The target is a TusA family sulfurtransferase from Bacillales.

Target sequence: MSEPTVTESVDARGSYCPGPLMELVKTIKSAQVGDVIEILSNDEGSAKDIPVWVKKMKHELVYRKKVNDYWKIAIRKKH

Starting nanobody, numbered sequentially along the chain: QVQLQESGGGLVQAGGSLRLSCAASGNIDDIFVMGWYRQAPGKERELVASIFISGSTIYADSVKGRFTISRDNAKNTVYLQMNSLKPEDTAVYYCAADDFDNFYKLIEDGGDANYWGQGTQVTVSS

Computed backbone of the complex, before any changes:
Amino acid sequence: MSEPTVTESVDARGSYCPGPLMELVKTIKSAQVGDVIEILSNDEGSAKDIPVWVKKMKHELVYRKKVNDYWKIAIRKKH
Amino acid sequence: QVQLQESGGGLVQAGGSLRLSCAASGNIDDIFVMGWYRQAPGKERELVASIFISGSTIYADSVKGRFTISRDNAKNTVYLQMNSLKPEDTAVYYCAADDFDNFYKLIEDGGDANYWGQGTQVTVSS
């Protein structure tokens, strides 16, 4: 299975909840269906909130992984 | 629709404590964030504390270290434990909630939210 191409990567490290999620929502609104948006966050609360929001809004959680001291979270816009 | 019912307000001496409760009912599965706002006479309504479905919290600088927001998922109730109360904490405290579509109203729009409680008076005497 091929790894998806990230359409846009947003660096939200240094922000606290809900800053990273707000950046993701803003980016999704301007994206095209099918786009893969990655967000970087070192806030543990955001790393928990983002997947919950993504699933409820019926988007796709592509990956969520911790890299050293921060999270990389990618979603695919589905609608 | 979501209904929010507040309780626990009252009169307390400076240095005292109060615990506010906000019970949510209705379409509660749509709620992403709940919180408390307060409005003192002649002042703008301000965010006091918010709690997200994940348990993440936000506090106003003026209450950090003194107030604690918490959630009991079994009761769909949010609490605000207010310790070390000061006369400047005197205000009407409003429970508020936003859904997944509009969660940012509780944090961006200066006290605007999808759902509001009726308010409960907290009075702190010197």

All structures and outcomes described here come from prediction, and none has been measured.

Trial 1 introduces F32Q+F52L+F103S into the nanobody and is predicted to destabilize the complex. In the starting design, F32 of CDR1 lies against target L21, D49 and W53, F52 of CDR2 covers the target loop residues C17 and P18, and F103 of CDR3 meets target L21, M22, V25 and W53. The variant cannot be placed reliably, so its contacts are unknown. Removing three aromatic rings from a largely nonpolar surface is the likely cause, though their separate shares cannot be assigned. The starting design remains the incumbent.

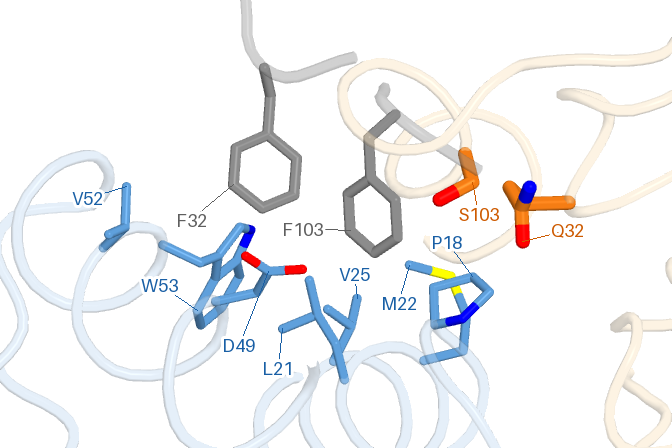
Binder mutations F103S and F32Q near target L21, M22, V25 and W53, with old side chains in gray, new ones in orange and target residues in blue. Each close-up shows one of several predicted models, with close polar atoms joined by dashes; some don't hold up in repeat predictions, and the text doesn't count them.

Trial 2, S54G+F103W+Y104M, is computed to be favorable. In CDR3, the larger ring of W103 keeps target L21 and M22 and reaches P18, while giving up V25 and W53. Binder Y104 only grazed target K29, whereas M104 settles against M22 and V25, a good match of a flexible nonpolar side chain to an exposed hydrophobic helix face. In CDR2, G54 loses the serine's packing against target K48 and D49 but hydrogen bonds to D49 through its backbone. Binder S56 gains contact with target G45, and binder E108 leaves target M22. Better coverage of the nonpolar patch plausibly explains the gain, and all three mutations are carried forward.

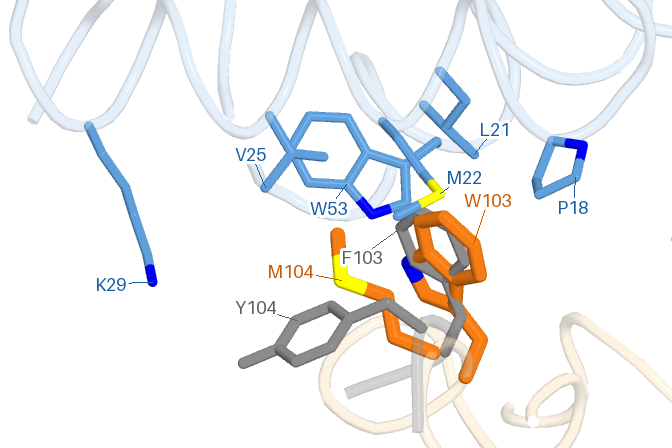
Binder F103W and Y104M beside target P18, L21, M22, V25 and K29.

In trial 3, D29Y+F32S in CDR1 leaves the nanobody less likely to bind, by the model. Binder D29 was only at the margin of target K56, while F32 rested on target L21 and W53. No dependable pose emerges for the variant. As in trial 1, a small polar residue replaces the ring at binder position 32, which suggests that these two hydrophobic target residues need a nonpolar partner, although D29Y may also contribute. The incumbent is kept.

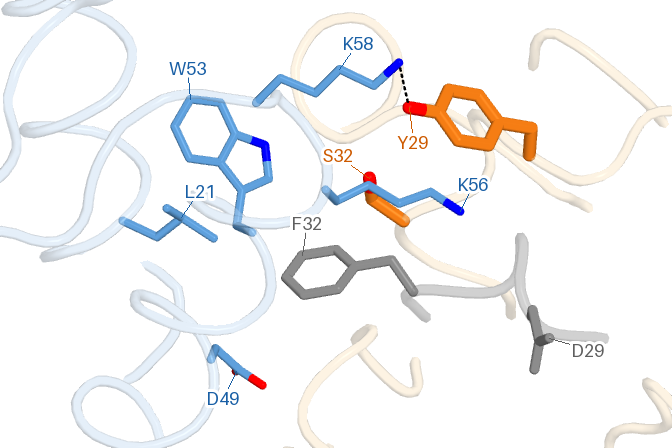
Binder F32S and D29Y with target L21, D49, W53 and K56.

Trial 4 makes G54T+I107F and is predicted to stabilize the complex substantially. Binder G54 offered only a backbone hydrogen bond to target D49. T54 hydrogen bonds to D49, forms a backbone hydrogen bond with target K48, and packs against D49 and V52. Threonine suits this mixed stretch of helix, having a hydroxyl for the carboxylate and a methyl group for the valine. In CDR3, F107 sits on target P18 as the isoleucine did, and aromatic rings generally stack well on proline. Binder F52 loses a contact with target D49, and binder S56 loses target C17 and G45. The visible gains are at position 54, but the two mutations are not tested apart. Both enter the incumbent.

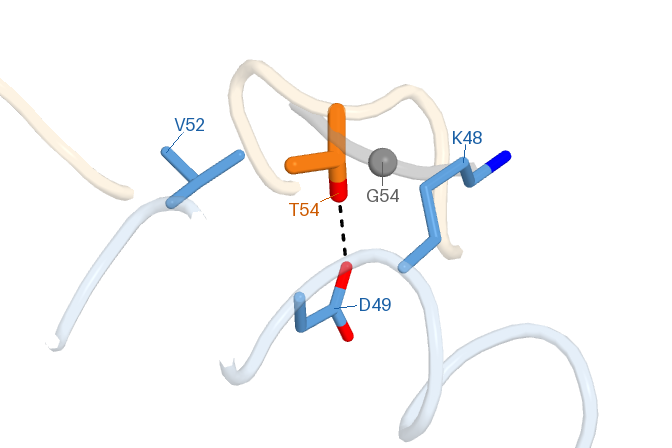
Binder G54T next to target K48, D49 and V52.

Trial 5, T57A+D101A, is superior by the score. Binder position 57, in CDR2, has no persistent contact with the target as either residue. In CDR3, D101 lay against target M57, which A101 now only brushes. No contact is gained, so the contacts do not account for the improvement. One possibility is that removing a carboxylate from beside a methionine avoids the cost of partly burying a charge. The pair is retained.

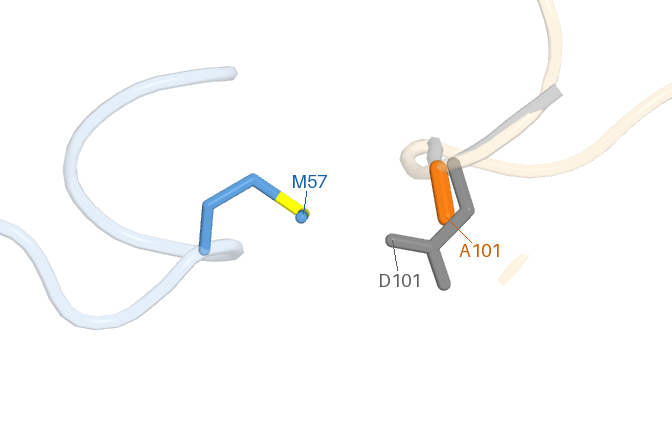
Binder D101A alongside target M57.

With M34T+S56N+D99T, trial 6 is predicted to be beneficial. Neither binder position 34 in CDR1 nor 99 in CDR3 touches the target consistently, before or after. In CDR2, N56 preserves the serine's hydrogen bond to target D49 and adds packing against G45 and D49. The longer amide may fill the space beside the glycine while still donating to the carboxylate. Binder F52 meanwhile trades target P18 for D49. The change at position 56 is the most direct explanation, but the other two could act through loop conformation or charge. This variant becomes the incumbent.

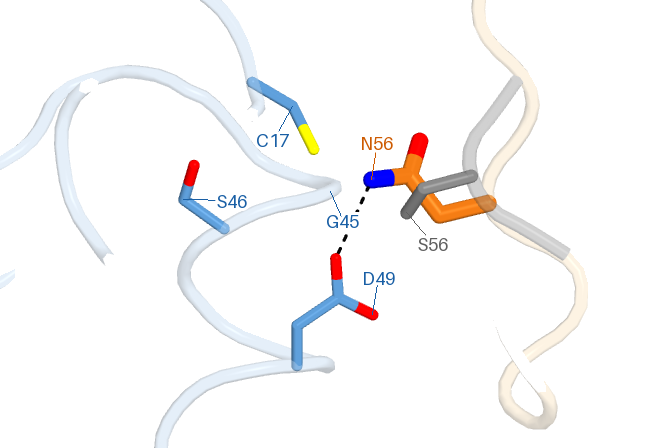
Binder S56N near target C17, G45, S46 and D49.

Trial 7, F52W+A101R+W103D, is computed to be strongly unfavorable. Binder W103, which in the incumbent spans target P18, L21, M22 and V25, becomes an aspartate that merely skims target K29. W52 contacts target C17 and P18 in place of C17 and D49, and R101 loses the alanine's faint contact with target M57. The nanobody shifts on the target: binder L106 moves onto L21 and M22 and binder F32 reaches D49, but T54 leaves target V52 and N56 loses both its hydrogen bond and its packing with D49. A charge is poorly suited to the hydrophobic patch and probably drives the rearrangement, although the bulkier residues at 52 and 101 may add to it. None of the mutations is adopted.

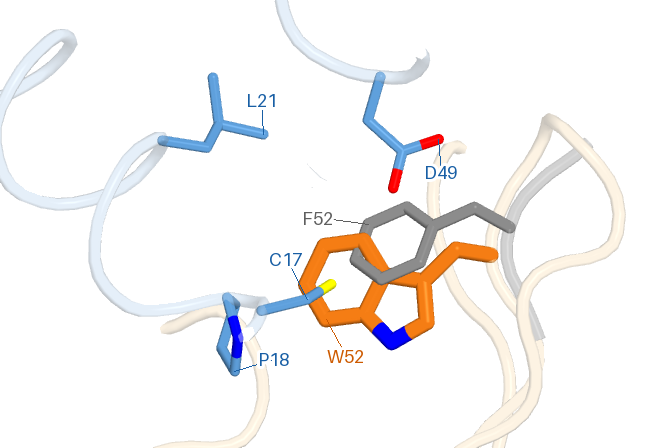
Binder F52W with target C17, P18, L21 and D49.

Trial 8 combines I58V+W103F+G110S and is inferior by the score. In CDR2, the shorter V58 keeps target C17 but no longer reaches P18. F103 holds target L21, M22 and V25 and exchanges P18 for W53, while binder F107 loses target M22. Binder position 110 in CDR3 stays clear of the target. Two side chains thus withdraw from target P18, and the new contact with W53 apparently does not compensate. The incumbent stands.

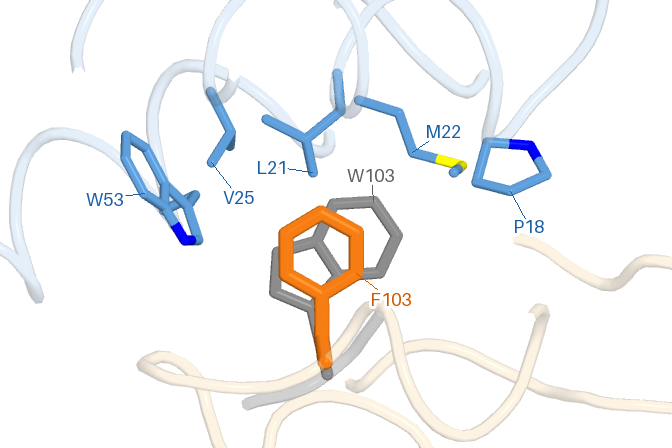
Binder W103F against target P18, L21, M22, V25 and W53.

For trial 9, W103F+F107L, the prediction is deleterious. Binder F103 touches target L21, V25 and W53, without the tryptophan's contacts to P18 and M22. L107 retains target P18 but lacks the phenylalanine's contact with M22. Both replacements are hydrophobic, yet target M22 loses two partners, which suggests that size and reach matter here as well as nonpolar character. The variant is set aside.

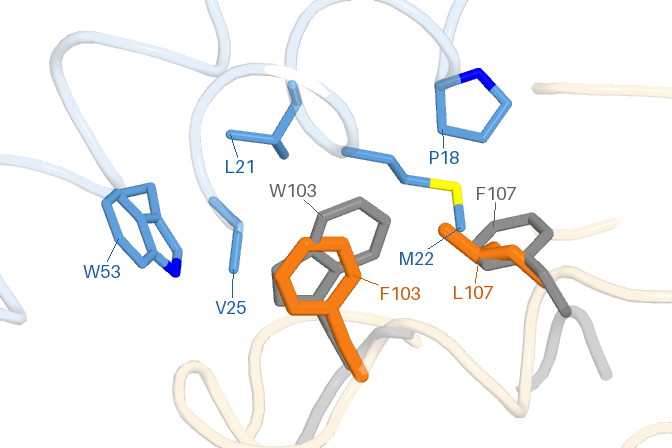
Binder W103F and F107L with target P18, L21, M22, V25 and W53.

Trial 10, F52V+T54S+A101V, is predicted to destabilize the complex markedly. Binder F52 lay on target C17 and D49, whereas V52 of the binder scarcely reaches D49. S54 keeps the hydrogen bond to target D49 but, lacking the methyl group, loses the packing against target K48, D49 and V52. Binder I58 also comes away from target C17 and P18. In return, V101 contacts target M57 and N56 hydrogen bonds to the backbone of target G45. Hydrogen bonds alone therefore seem unable to sustain CDR2 once its packing is stripped away. The incumbent is unchanged.

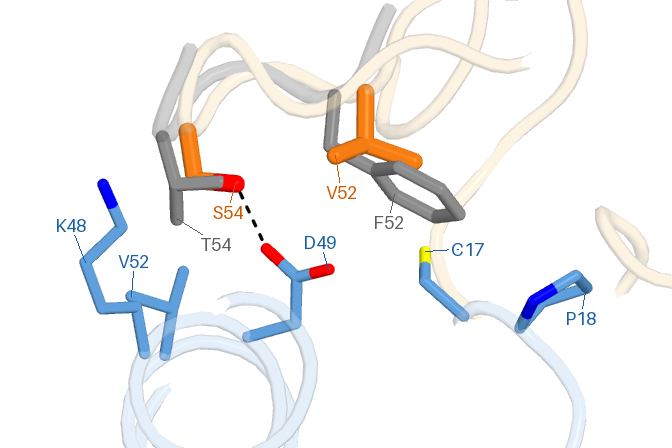
Binder T54S and F52V near target C17, P18, K48, D49 and V52.

In trial 11, D30L+F32Y+F100I makes binding much less likely, by the model. In CDR1, L30 cannot form the salt bridge that D30 made with target K56 and finds no other steady contact, while Y32 keeps the phenylalanine's contacts with target L21 and W53. In CDR3, F100 packed against target V52, W53 and K56 and made a backbone hydrogen bond to W53. I100 touches W53, K56 and M57 but loses V52 and the hydrogen bond, perhaps because a branched side chain fits this site less well than a flat ring. Binder I53 gains target K56. The losses at 30 and 100 are the likelier causes, and the incumbent is retained.

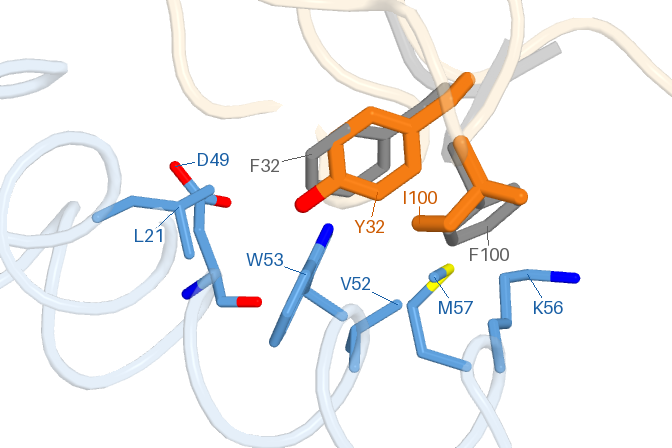
Binder F100I and F32Y with target L21, V52, W53, K56 and M57.

Trial 12 applies I58V+W103F and is far inferior by the score. As in trial 8, binder V58 and F103 both lose target P18, F103 picks up target W53, and binder F107 loses target M22. This supports the view that the pair is costly without any help from G110S. The contacts do not explain why the penalty is larger when that mutation is absent. Neither change is kept.

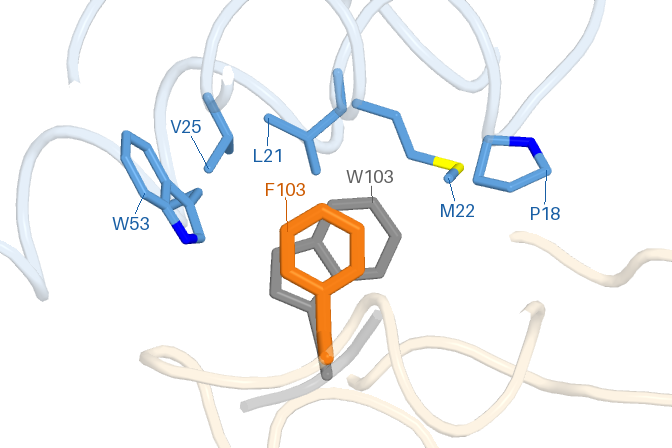
Binder W103F beside target P18, L21, M22, V25 and W53.

Trial 13, I53V+I58A in CDR2, is predicted to be roughly neutral. Binder I53 packed against target V52, which the valine only just reaches. A58 retains a trace of contact with target C17 and none with P18. Binder F52 regains target P18, possibly making up for the alanine, and the salt bridge between binder D30 and target K56 disappears. These two isoleucines, and even the salt bridge, appear dispensable in this setting, which points toward W103F as the main liability in trials 8 and 12. With no gain, the incumbent stays.

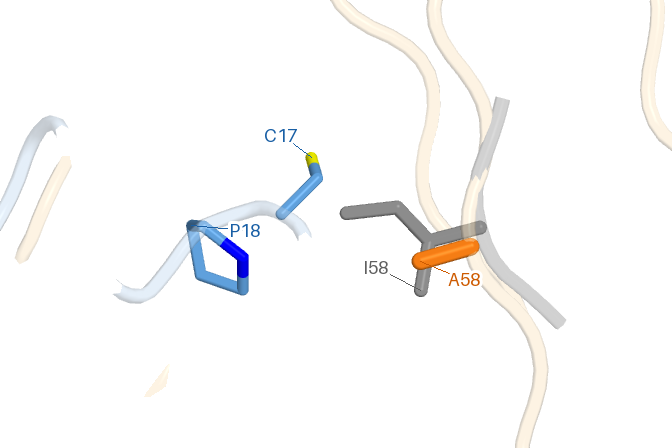
Binder I58A next to target C17 and P18.

Trial 14, D30S+W103F, is computed to be highly unfavorable. Binder S30 loses the salt bridge to target K56 and has no lasting contact. F103 again exchanges target P18 for W53, and binder N56 no longer packs against target D49. Because the salt bridge lapsed at little cost in trial 13, its loss alone is an uncertain explanation, and it may matter more when the tryptophan is also gone. The variant is discarded.

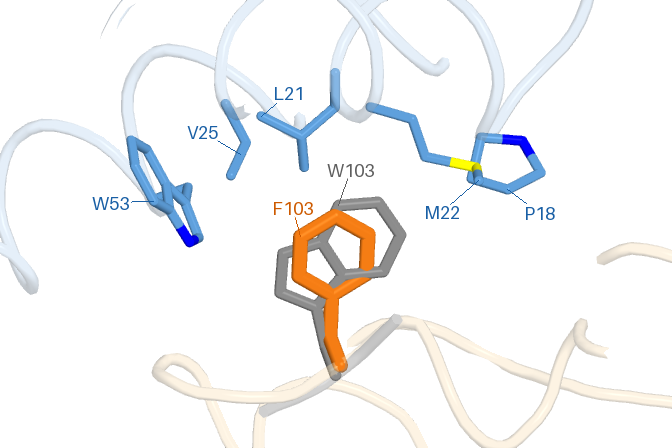
Binder W103F facing target P18, L21, M22, V25 and W53.

Trial 15 introduces W103F+M104R+N114D and is predicted to be deleterious. Binder F103 makes the same exchange of target P18 for W53, and binder I58 also loses P18. R104 keeps target M22 but gives up the methionine's contact with V25 and brings a positive charge close to target K29, where repulsion is expected. Binder position 114 in CDR3 has no stable contact either way. Reduced packing and like charges could both contribute, and the incumbent holds.

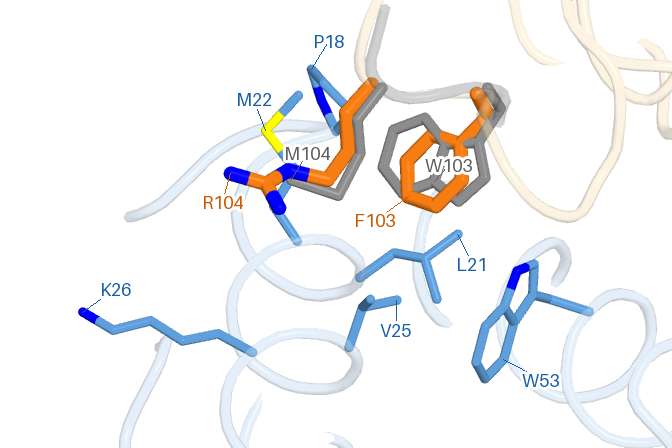
Binder W103F and M104R with target P18, L21, M22, V25, K26 and W53.

Trial 16, F100Q+F107S, is predicted to destabilize the complex severely. In the incumbent, binder F100 engages target V52, W53 and K56, and binder F107 covers target P18 and M22. With both rings replaced by polar side chains, no reliable pose is found. CDR3 probably loses a hydrophobic anchor on each of two target patches, and the mutations are not carried forward.

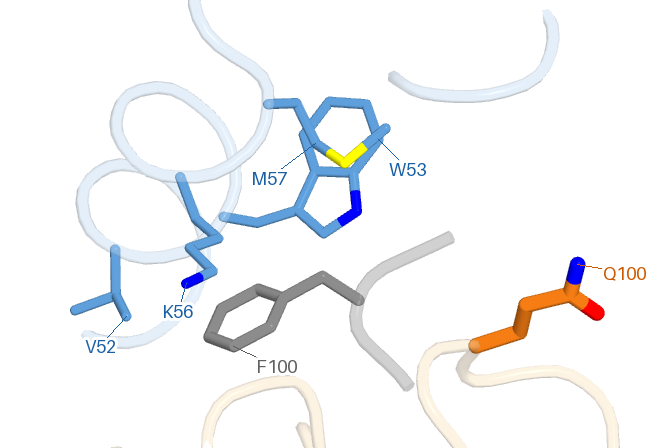
Binder F100Q, with the variant laid onto the earlier design's pose, near target V52, W53, K56 and M57.

The best design overall is the incumbent from trial 6, which carries M34T+S54T+S56N+T57A+D99T+D101A+F103W+Y104M+F107 in place of I107. It is far superior to the start by the score, and its interface is predicted with confidence.

Final nanobody sequence: QVQLQESGGGLVQAGGSLRLSCAASGNIDDIFVTGWYRQAPGKERELVASIFITGNAIYADSVKGRFTISRDNAKNTVYLQMNSLKPEDTAVYYCAADTFANWMKLFEDGGDANYWGQGTQVTVSS

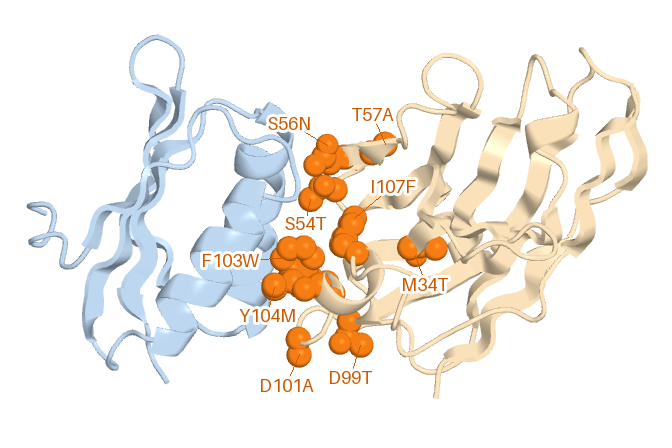
The whole final complex, with the target in pale blue, the binder in pale orange and side chains that differ from the start as orange spheres.

The predictions favor broad nonpolar coverage of target P18, L21, M22 and V25, supplied by binder W103, M104 and F107. Tryptophan at 103 reaches P18, and every variant that returns to phenylalanine fares worse, although that mutation is never tested alone. They also favor aromatic rings at binder 32, against target L21 and W53, at 100, against target V52, W53 and K56, and at 52, where phenylalanine lies beside target C17. Target D49 is best served by hydrogen bond donors that also pack, as binder T54 and N56 do. Binder D30 is a reasonable partner for target K56, though the evidence for needing that salt bridge is mixed, and alanine is adequate at binder 101. Binder positions 53 and 58 appear to tolerate smaller side chains. Since every trial changes several residues, these preferences are inferences. The predictions argue against replacing the aromatic anchors with small or polar residues, placing a charge on the hydrophobic patch, bringing a positive side chain near target K29, and keeping CDR2's hydrogen bonds at the expense of its packing.